Editing a nanobody against a bacterial transcriptional regulator

The target was a bacterial transcriptional regulator, or possibly one domain of it, and the binder was a nanobody of 118 residues.

Target sequence: MTDAELFRALGNDRRLQILAWLKDPTAHFPPQRDGDLIEDGVCGQLIAEKLGINASTLSEHMRVLQGCGLVIAKRIKQWTFYRRNGERLQALASIVGGI

Starting nanobody: QVQLQESGGGLVQAGGSLRLSCAGSGRTSSIYATAWFRQAPGKEREFVSSIEWDDGRTVYRDSVKGRFTIARDNAANAVYLQMNSLKPEDTAVYYCAAAVGHYSYDYWGQGTQVTVSS

Computed backbone of the complex, before any changes:
Amino acid sequence: MTDAELFRALGNDRRLQILAWLKDPTAHFPPQRDGDLIEDGVCGQLIAEKLGINASTLSEHMRVLQGCGLVIAKRIKQWTFYRRNGERLQALASIVGGI
Amino acid sequence: QVQLQESGGGLVQAGGSLRLSCAGSGRTSSIYATAWFRQAPGKEREFVSSIEWDDGRTVYRDSVKGRFTIARDNAANAVYLQMNSLKPEDTAVYYCAAAVGHYSYDYWGQGTQVTVSS
């Protein structure tokens, strides 16, 4: 993963919004029936609905974020849940500071 | 549409208790969950507690667990927040919010002030 690929991943308003919600999911999402908002993350379908986008568009965004290690995916039953990778985001702050 | 009105706020000494009420009107049968949030001046609004309308499942912010209790009264179309062992850090405007779906809190009250003096 190059630094340019990482910055391209962040150069999208929707992906930045996803990361902001995943920083504190209980502030933005009501309780889920499956998966705990904190321990498991937010169901991708709910993220798509909150953004007003379809499932395939969300999957493209999450593939970009997951490919950079910025989100972690967990499958429970037929659903995929996403949580923020705080360690990776802290490392990103060092990358930005070293430019 | 759903309308929410908070009440029960006020001034209380540290260690004291208050009970907040969130009264709902309108299409309240559509509510999936009700939550309490709070916001102190100059800070971001933060989650406090939630309750699911049908099965009564509750969630609490760690800093209030054991001190605050959320409960519902379906007959009164109301949700309550019992706040015990209050601390000055609990000083904030408290808002109730209702979710009719599973991805957002759609309706918000105007808030009630809670002030905890030392």

The site was a target loop running from F29 to D36, flanked by the helical residues T26, A27 and H28 on one side and L46, E49 and K50 on the other. Numbering is sequential along each chain and follows no antibody scheme. Every structure and binding outcome here was computed, and none was measured.

In the starting model, the binder's Y32 in CDR1 lay against the target's P30 and P31, and E52 in CDR2 met P31. In CDR3, A99 and Y105 touched the target's P30, Y103 rested on L46, E49 and K50, and S104 hydrogen-bonded to K50. Framework residues F37 and F47 covered the target's A27 and T26. This design was the first lead, and each round edited the current lead.

Round 1 made A99Q and Y105L in CDR3. Binding-wise, the variant was predicted to be severely impaired. Both original residues had rested on the target's P30, and the variant could not be placed reliably. Glutamine may have crowded the proline, or leucine may have been a poor substitute for a flat aromatic ring.

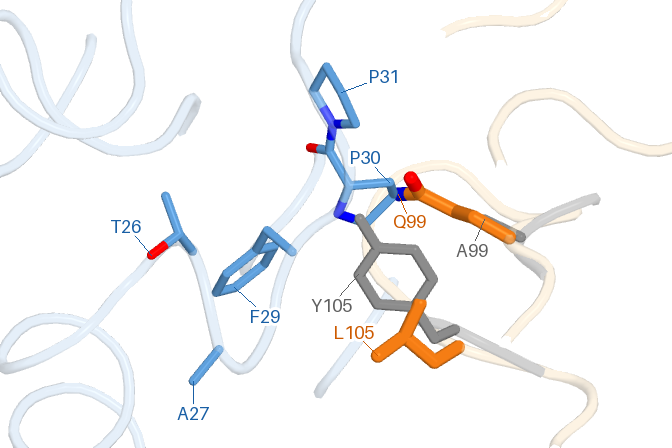
Y105L and A99Q laid onto the earlier pose near target F29, P30 and P31, with old side chains gray, new ones orange and target residues blue. Only one of the repeated predictions is pictured each time, with dashes for its possible hydrogen bonds; the text goes by what most predictions agree on, which may be fewer bonds.

Round 2 combined Y32F, R57K and S104R, which were likely a major setback. No dependable binding mode emerged. Phenylalanine lacks the hydroxyl with which Y32 had hydrogen-bonded to the backbone of the target's P31, and arginine at 104 would bring positive charge toward the target's K50. R57, in CDR2, had only grazed the target's Q32 and R33.

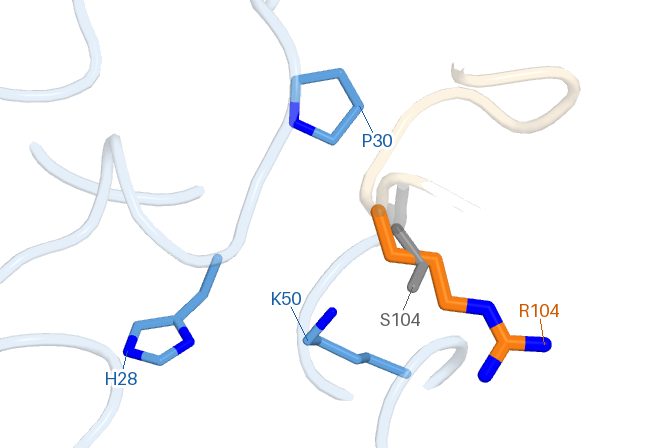
S104R laid onto the earlier pose beside target H28, P30 and K50.

With round 3's D54E and A99S in place, the binder was predicted to outperform the current lead. Serine kept alanine's contact with the target's P30, and the binder's Y105 gained one with F29. Position 54 in CDR2 had no lasting contact before or after. The added aromatic contact may have helped, though neither edit could be credited alone. Both were carried forward.

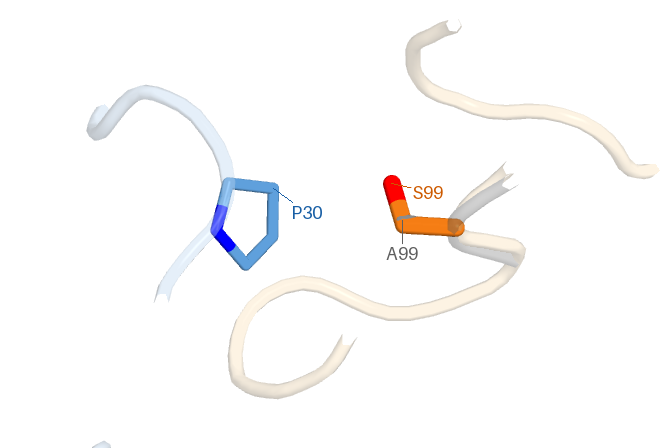
A99S beside target P30.

Round 4 tested the CDR3 mutant G101N, Y103L and Y105S; predicted target binding was greatly diminished. G101 had only brushed the target's P30, but Y103 had covered L46, E49 and K50, and Y105 had covered F29 and P30. Losing both rings probably removed too much contact surface, and the model found no convincing placement.

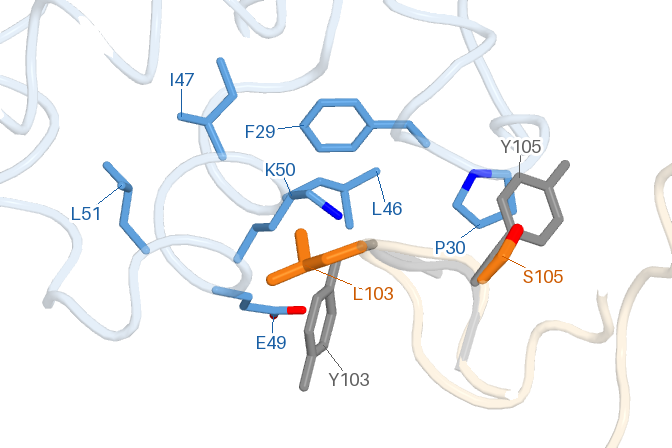
Y103L and Y105S laid onto the earlier pose near target F29, P30, L46, E49 and K50.

For this binder, round 5's Y32S, E52D and S99G were expected to hinder binding severely. All three shortened side chains that had touched the target's P30 or P31, and the resulting complex was too uncertain to read. Proline rings offer a nonpolar surface, which the smaller residues plausibly left uncovered.

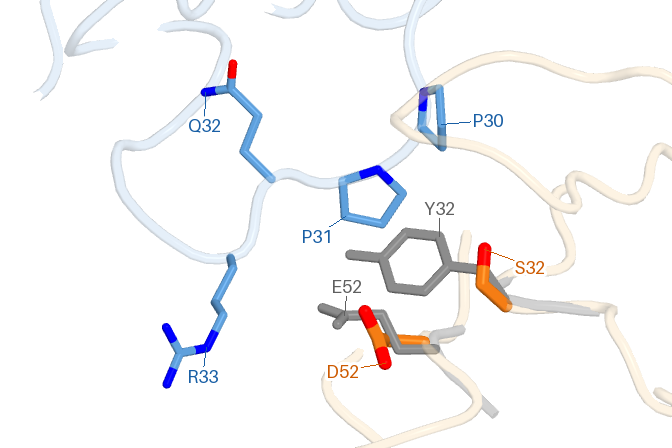
Y32S and E52D laid onto the earlier pose beside target P30 through R33.

Round 6 brought S99N and Y103F. Put simply, they were predicted to make the binder stick less tightly. The pose changed, and N99 no longer held the target's P30. F103 kept L46 but left E49 and K50 for the target's Q32, D34, C43, Q45, W79 and F81. Either the bulkier asparagine or the missing hydroxyl could have prompted the shift, and the new neighbors apparently did not compensate.

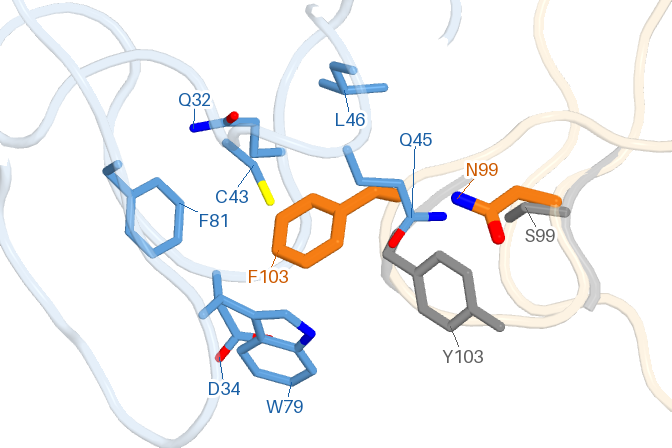
Y103F and S99N, with the old binder laid onto the new pose, near target Q32, D34, L46, W79 and F81.

Round 7 made E52I and W53K in CDR2 and H102R in CDR3. In predicted binding, the variant was improved. Isoleucine retained the contact with the target's P31, and its nonpolar side chain may suit that ring better than glutamate. Position 53 stayed clear of the target. H102 had skimmed the target's P30 and L46, whereas R102 lay against R33 despite their shared positive charge. All three edits entered the current lead, in which the binder's E54 formed a salt bridge with R33, perhaps easing that repulsion.

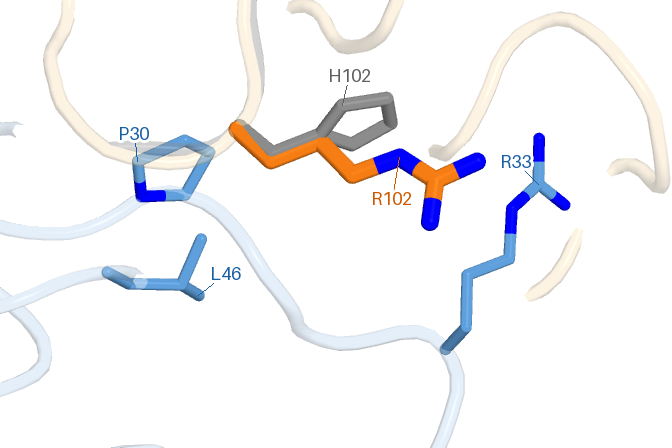
H102R near target P30, R33 and L46.

Round 8's I52S, G101S and Y105E were likely a large step backward. The variant had no trustworthy docked position. I52 had covered the target's P31 and Y105 its F29 and P30, so a small polar residue and an acid probably fitted this nonpolar patch badly. G101 had made only glancing contact with P30.

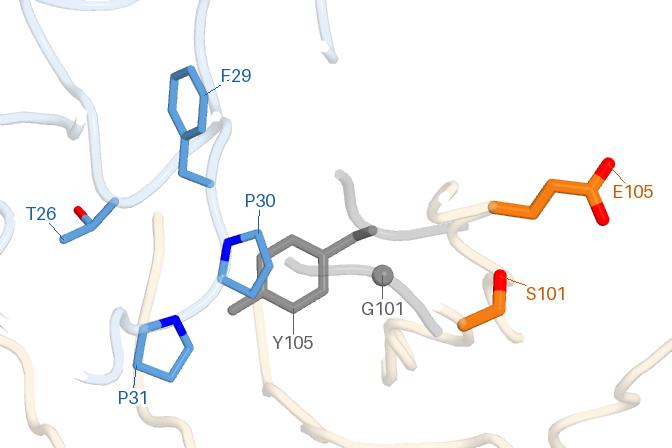
Y105E and G101S laid onto the earlier pose near target F29, P30 and P31.

With I52E, R102H and S104G in place in round 9, the binder was predicted to fall far short of the current lead. Two edits restored starting residues at the target's P31 and R33, while glycine removed the serine hydroxyl that had bonded to K50. The binding mode became unclear. An earlier lead had accommodated both E52 and H102, so the cause may have been a more flexible CDR3, or the reversions in combination with K53.

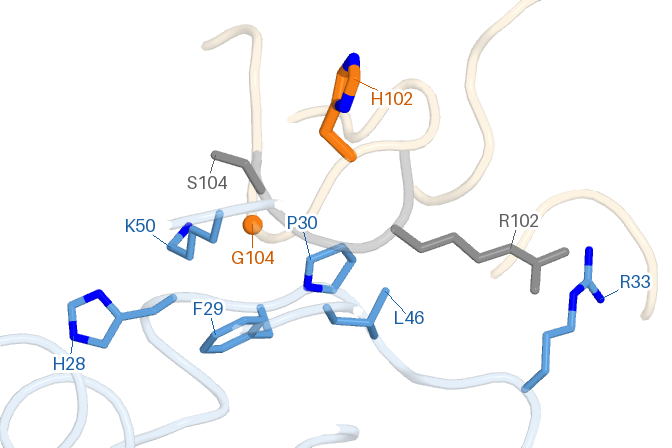
R102H and S104G laid onto the earlier pose near target P30, R33 and K50.

Round 10 produced the mutant I52R, E54H and Y105K; computed target binding was sharply reduced, with no reliable pose. The edits removed the acid paired with the target's R33 and put positive charges where I52 and Y105 had met F29, P30 and P31. Both changes seem ill suited to a nonpolar patch next to an arginine.

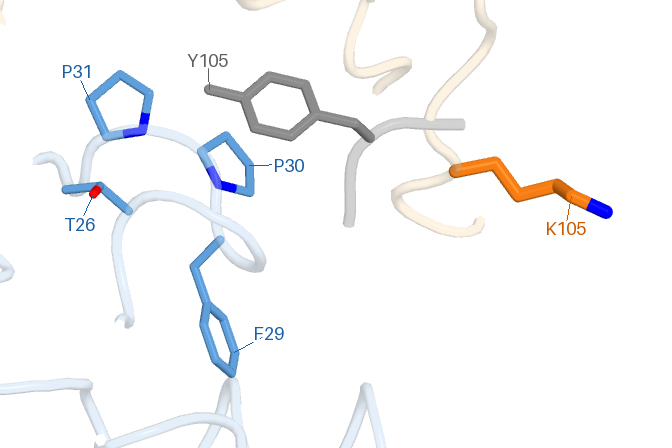
Y105K laid onto the earlier pose near target T26, F29, P30 and P31.

In round 11, D55N and T58M in CDR2 were predicted to be binding-neutral. Neither position engaged the target consistently, before or after. The binder's S104 lost its hydrogen bond to the target's K50 at no evident cost, which suggested that the bond was dispensable. The current lead stayed as it was.

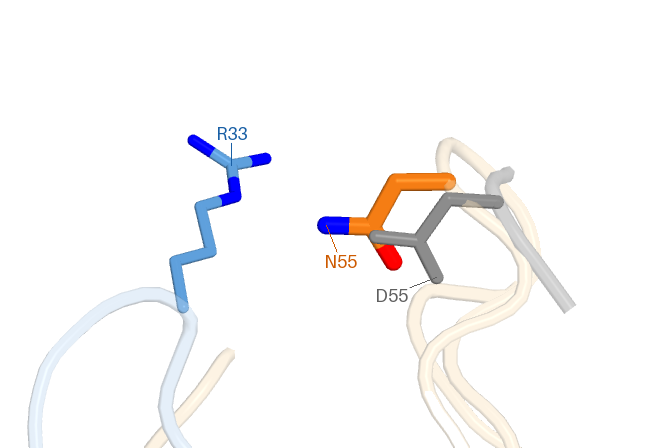
D55N shown with target R33.

Round 12 joined S50G, D55N and G101R. In short, they were expected to make the binder stick more tightly. Glycine at CDR2 position 50 drew back from the target's P31, as did the binder's A33, while its V59 came into contact with that proline. Y103 gained the target's F29, and S104 again lost its bond to K50. N55 remained off the target, and R101, like the glycine before it, only brushed P30. The gain may therefore have come from neighboring residues settling differently. All three edits were kept.

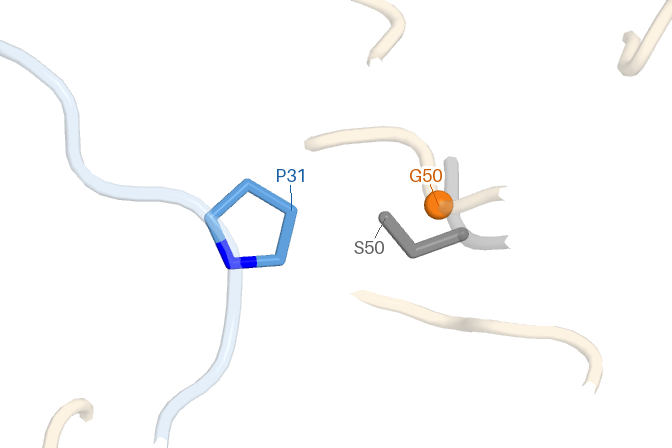
S50G beside target P31.

Round 13 made E54D, R102W and Y105K. Binding-wise, the modelled variant was badly impaired and could not be positioned with confidence. E54 and R102 had both engaged the target's R33, and the edits shortened one and put a bulky ring in place of the other. As in round 10, lysine replaced the tyrosine on the target's F29 and P30, a plausible shared cause.

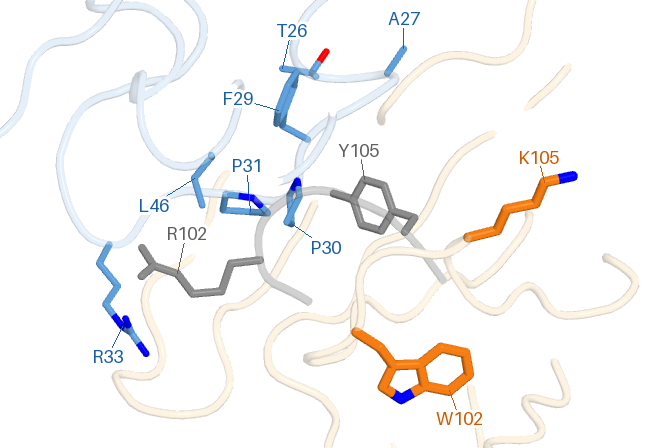
Y105K and R102W laid onto the earlier pose near target F29, P30 and R33.

Round 14's I52S, E54D and S99V were likely a serious setback. The predicted complex was too uncertain to supply new contacts. Serine offered less surface to the target's P31, aspartate had less reach toward R33, and branched valine may have been too wide for the place beside P30.

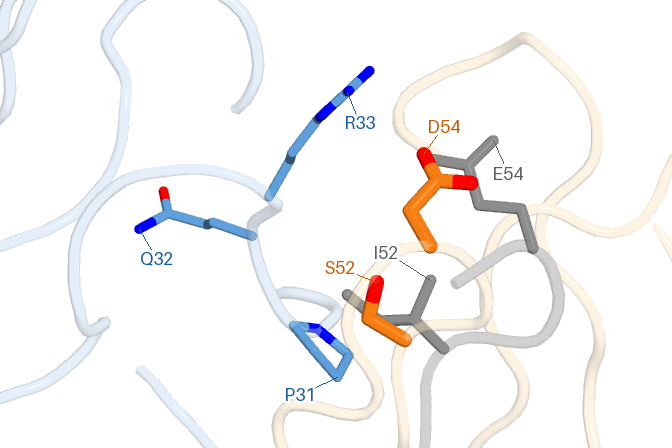
I52S and E54D near target P31, Q32 and R33.

Carrying G50I, R102D and S104L in round 15, the binder was predicted to underperform the current lead by a wide margin. Aspartate at 102 might seem a natural partner for the target's R33, yet no credible pose appeared. Bulky residues had also replaced G50, close to the target's P31, and S104, close to H28, P30 and K50. Crowding could have masked any benefit from the reversed charge.

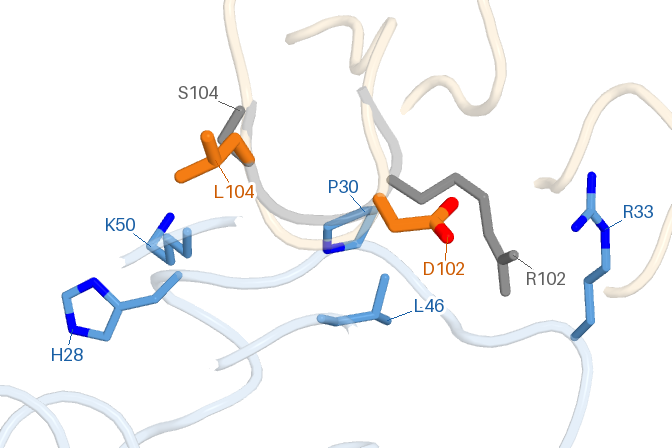
R102D and S104L laid onto the earlier pose near target H28, P30, R33 and K50.

Round 16 gave the mutant A33Y and E54L; predicted target binding was diminished. In CDR1, Y33 pressed on the target's P30 and P31, which alanine had only grazed. The binder's Y105 also gained the target's A27 and H28 and a hydrogen bond to the T26 backbone. However, leucine could not keep the salt bridge to the target's R33, the binder's R57 lost its bonds to the Q32 and R33 backbone, and V59 left P31. The lost CDR2 contacts seem to have outweighed the gains.

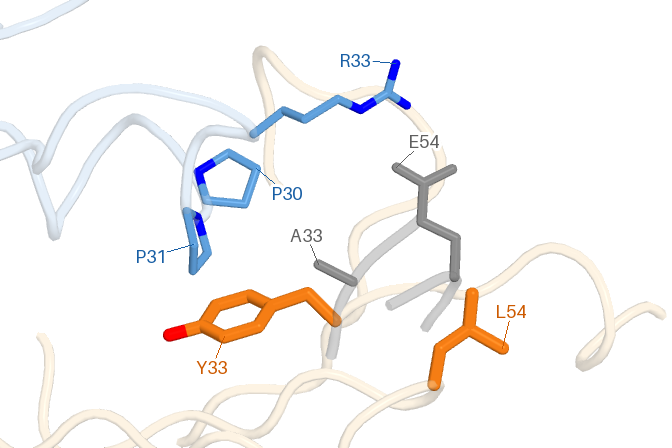
A33Y and E54L near target P30, P31 and R33.

For this binder, round 17's Y32F and Y103D were computed to hinder binding greatly, leaving no well-defined pose. In the current lead, Y32 hydrogen-bonded to the backbone of both P31 and R33 on the target, which phenylalanine's side chain cannot do. Aspartate at 103 gave up the ring lying on the target's F29, L46, E49 and K50 and risked repulsion from E49.

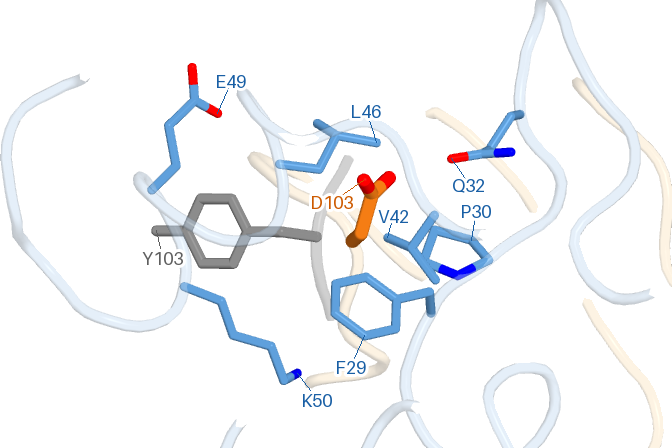
Y103D laid onto the earlier pose near target F29, L46, E49 and K50.

Round 18 made I52L, E54D and Y105F. Put simply, they were predicted to loosen the binder's hold. L52 kept the target's P31 and added R33, D54 preserved the salt bridge, and F105 still covered F29 and P30. The notable loss was the contact between the binder's R102 and the target's R33. That contact may have been useful despite the matching charges, but the contacts did not clearly explain the decline.

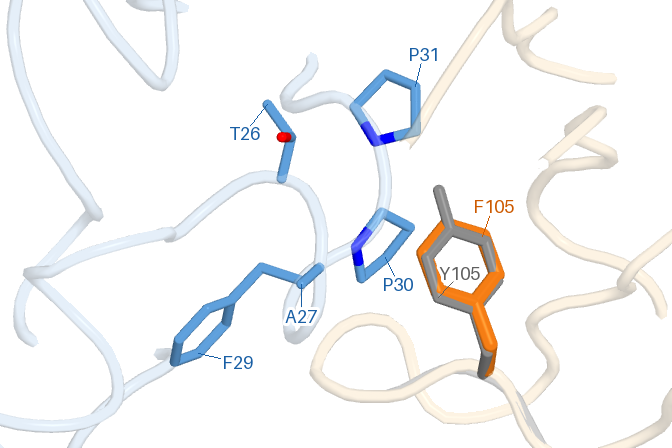
Y105F near target T26, F29, P30 and P31.

Round 19 combined Y32V, A33P and Y103H. The variant's predicted binding was heavily impaired, and its placement was unresolved. Valine removed the ring and hydroxyl that had engaged the target's P30, P31 and R33, while the adjacent proline could have distorted CDR1. Histidine offered a smaller, more polar ring to the target's F29 and L46.

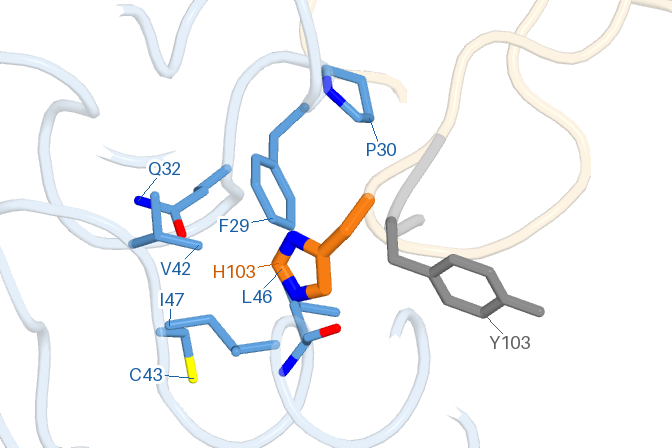
Y103H laid onto the earlier pose near target F29, P30 and L46.

The best design overall was the lead from round 12, carrying S50G, E52I, W53K, D54E, D55N, A99S, G101R and H102R. It was predicted to bind far better than the starting nanobody, with a confidently modelled interface.

Final nanobody: QVQLQESGGGLVQAGGSLRLSCAGSGRTSSIYATAWFRQAPGKEREFVSGIIKENGRTVYRDSVKGRFTIARDNAANAVYLQMNSLKPEDTAVYYCAASVRRYSYDYWGQGTQVTVSS

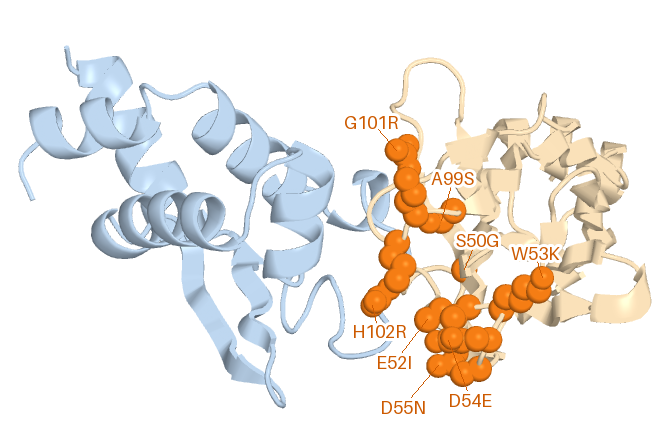
The final complex, with the target pale blue, the binder pale orange and side chains that differ from the start as orange spheres.

Because edits always came in groups, the preferences at single positions are inferences. Above all, the predictions favor covering the target's F29, P30 and P31 with aromatic and nonpolar side chains. They favor tyrosine at binder position 32, which also hydrogen-bonded to the loop backbone, at 103, which spanned F29, L46, E49 and K50, and at 105, over F29 and P30. Every variant that replaced one of these tyrosines fared worse, even with phenylalanine. I52 and V59 suited the target's P31, and the binder's F37 and F47 remained on A27 and T26.

Around the target's R33, the predictions favor an acid at binder position 54, R57 bonded to the loop backbone, and R102 alongside. They also favor small residues near the prolines, with serine or alanine at 99 and glycine at 50. The hydrogen bond from the binder's S104 appeared expendable, although variants with arginine, leucine or glycine there all did poorly. The changes to avoid, as modelled, are stripping the tyrosine rings, putting charged residues at 105, shrinking position 52, adding bulk at 99, and giving up the CDR2 contacts with the target's Q32 and R33.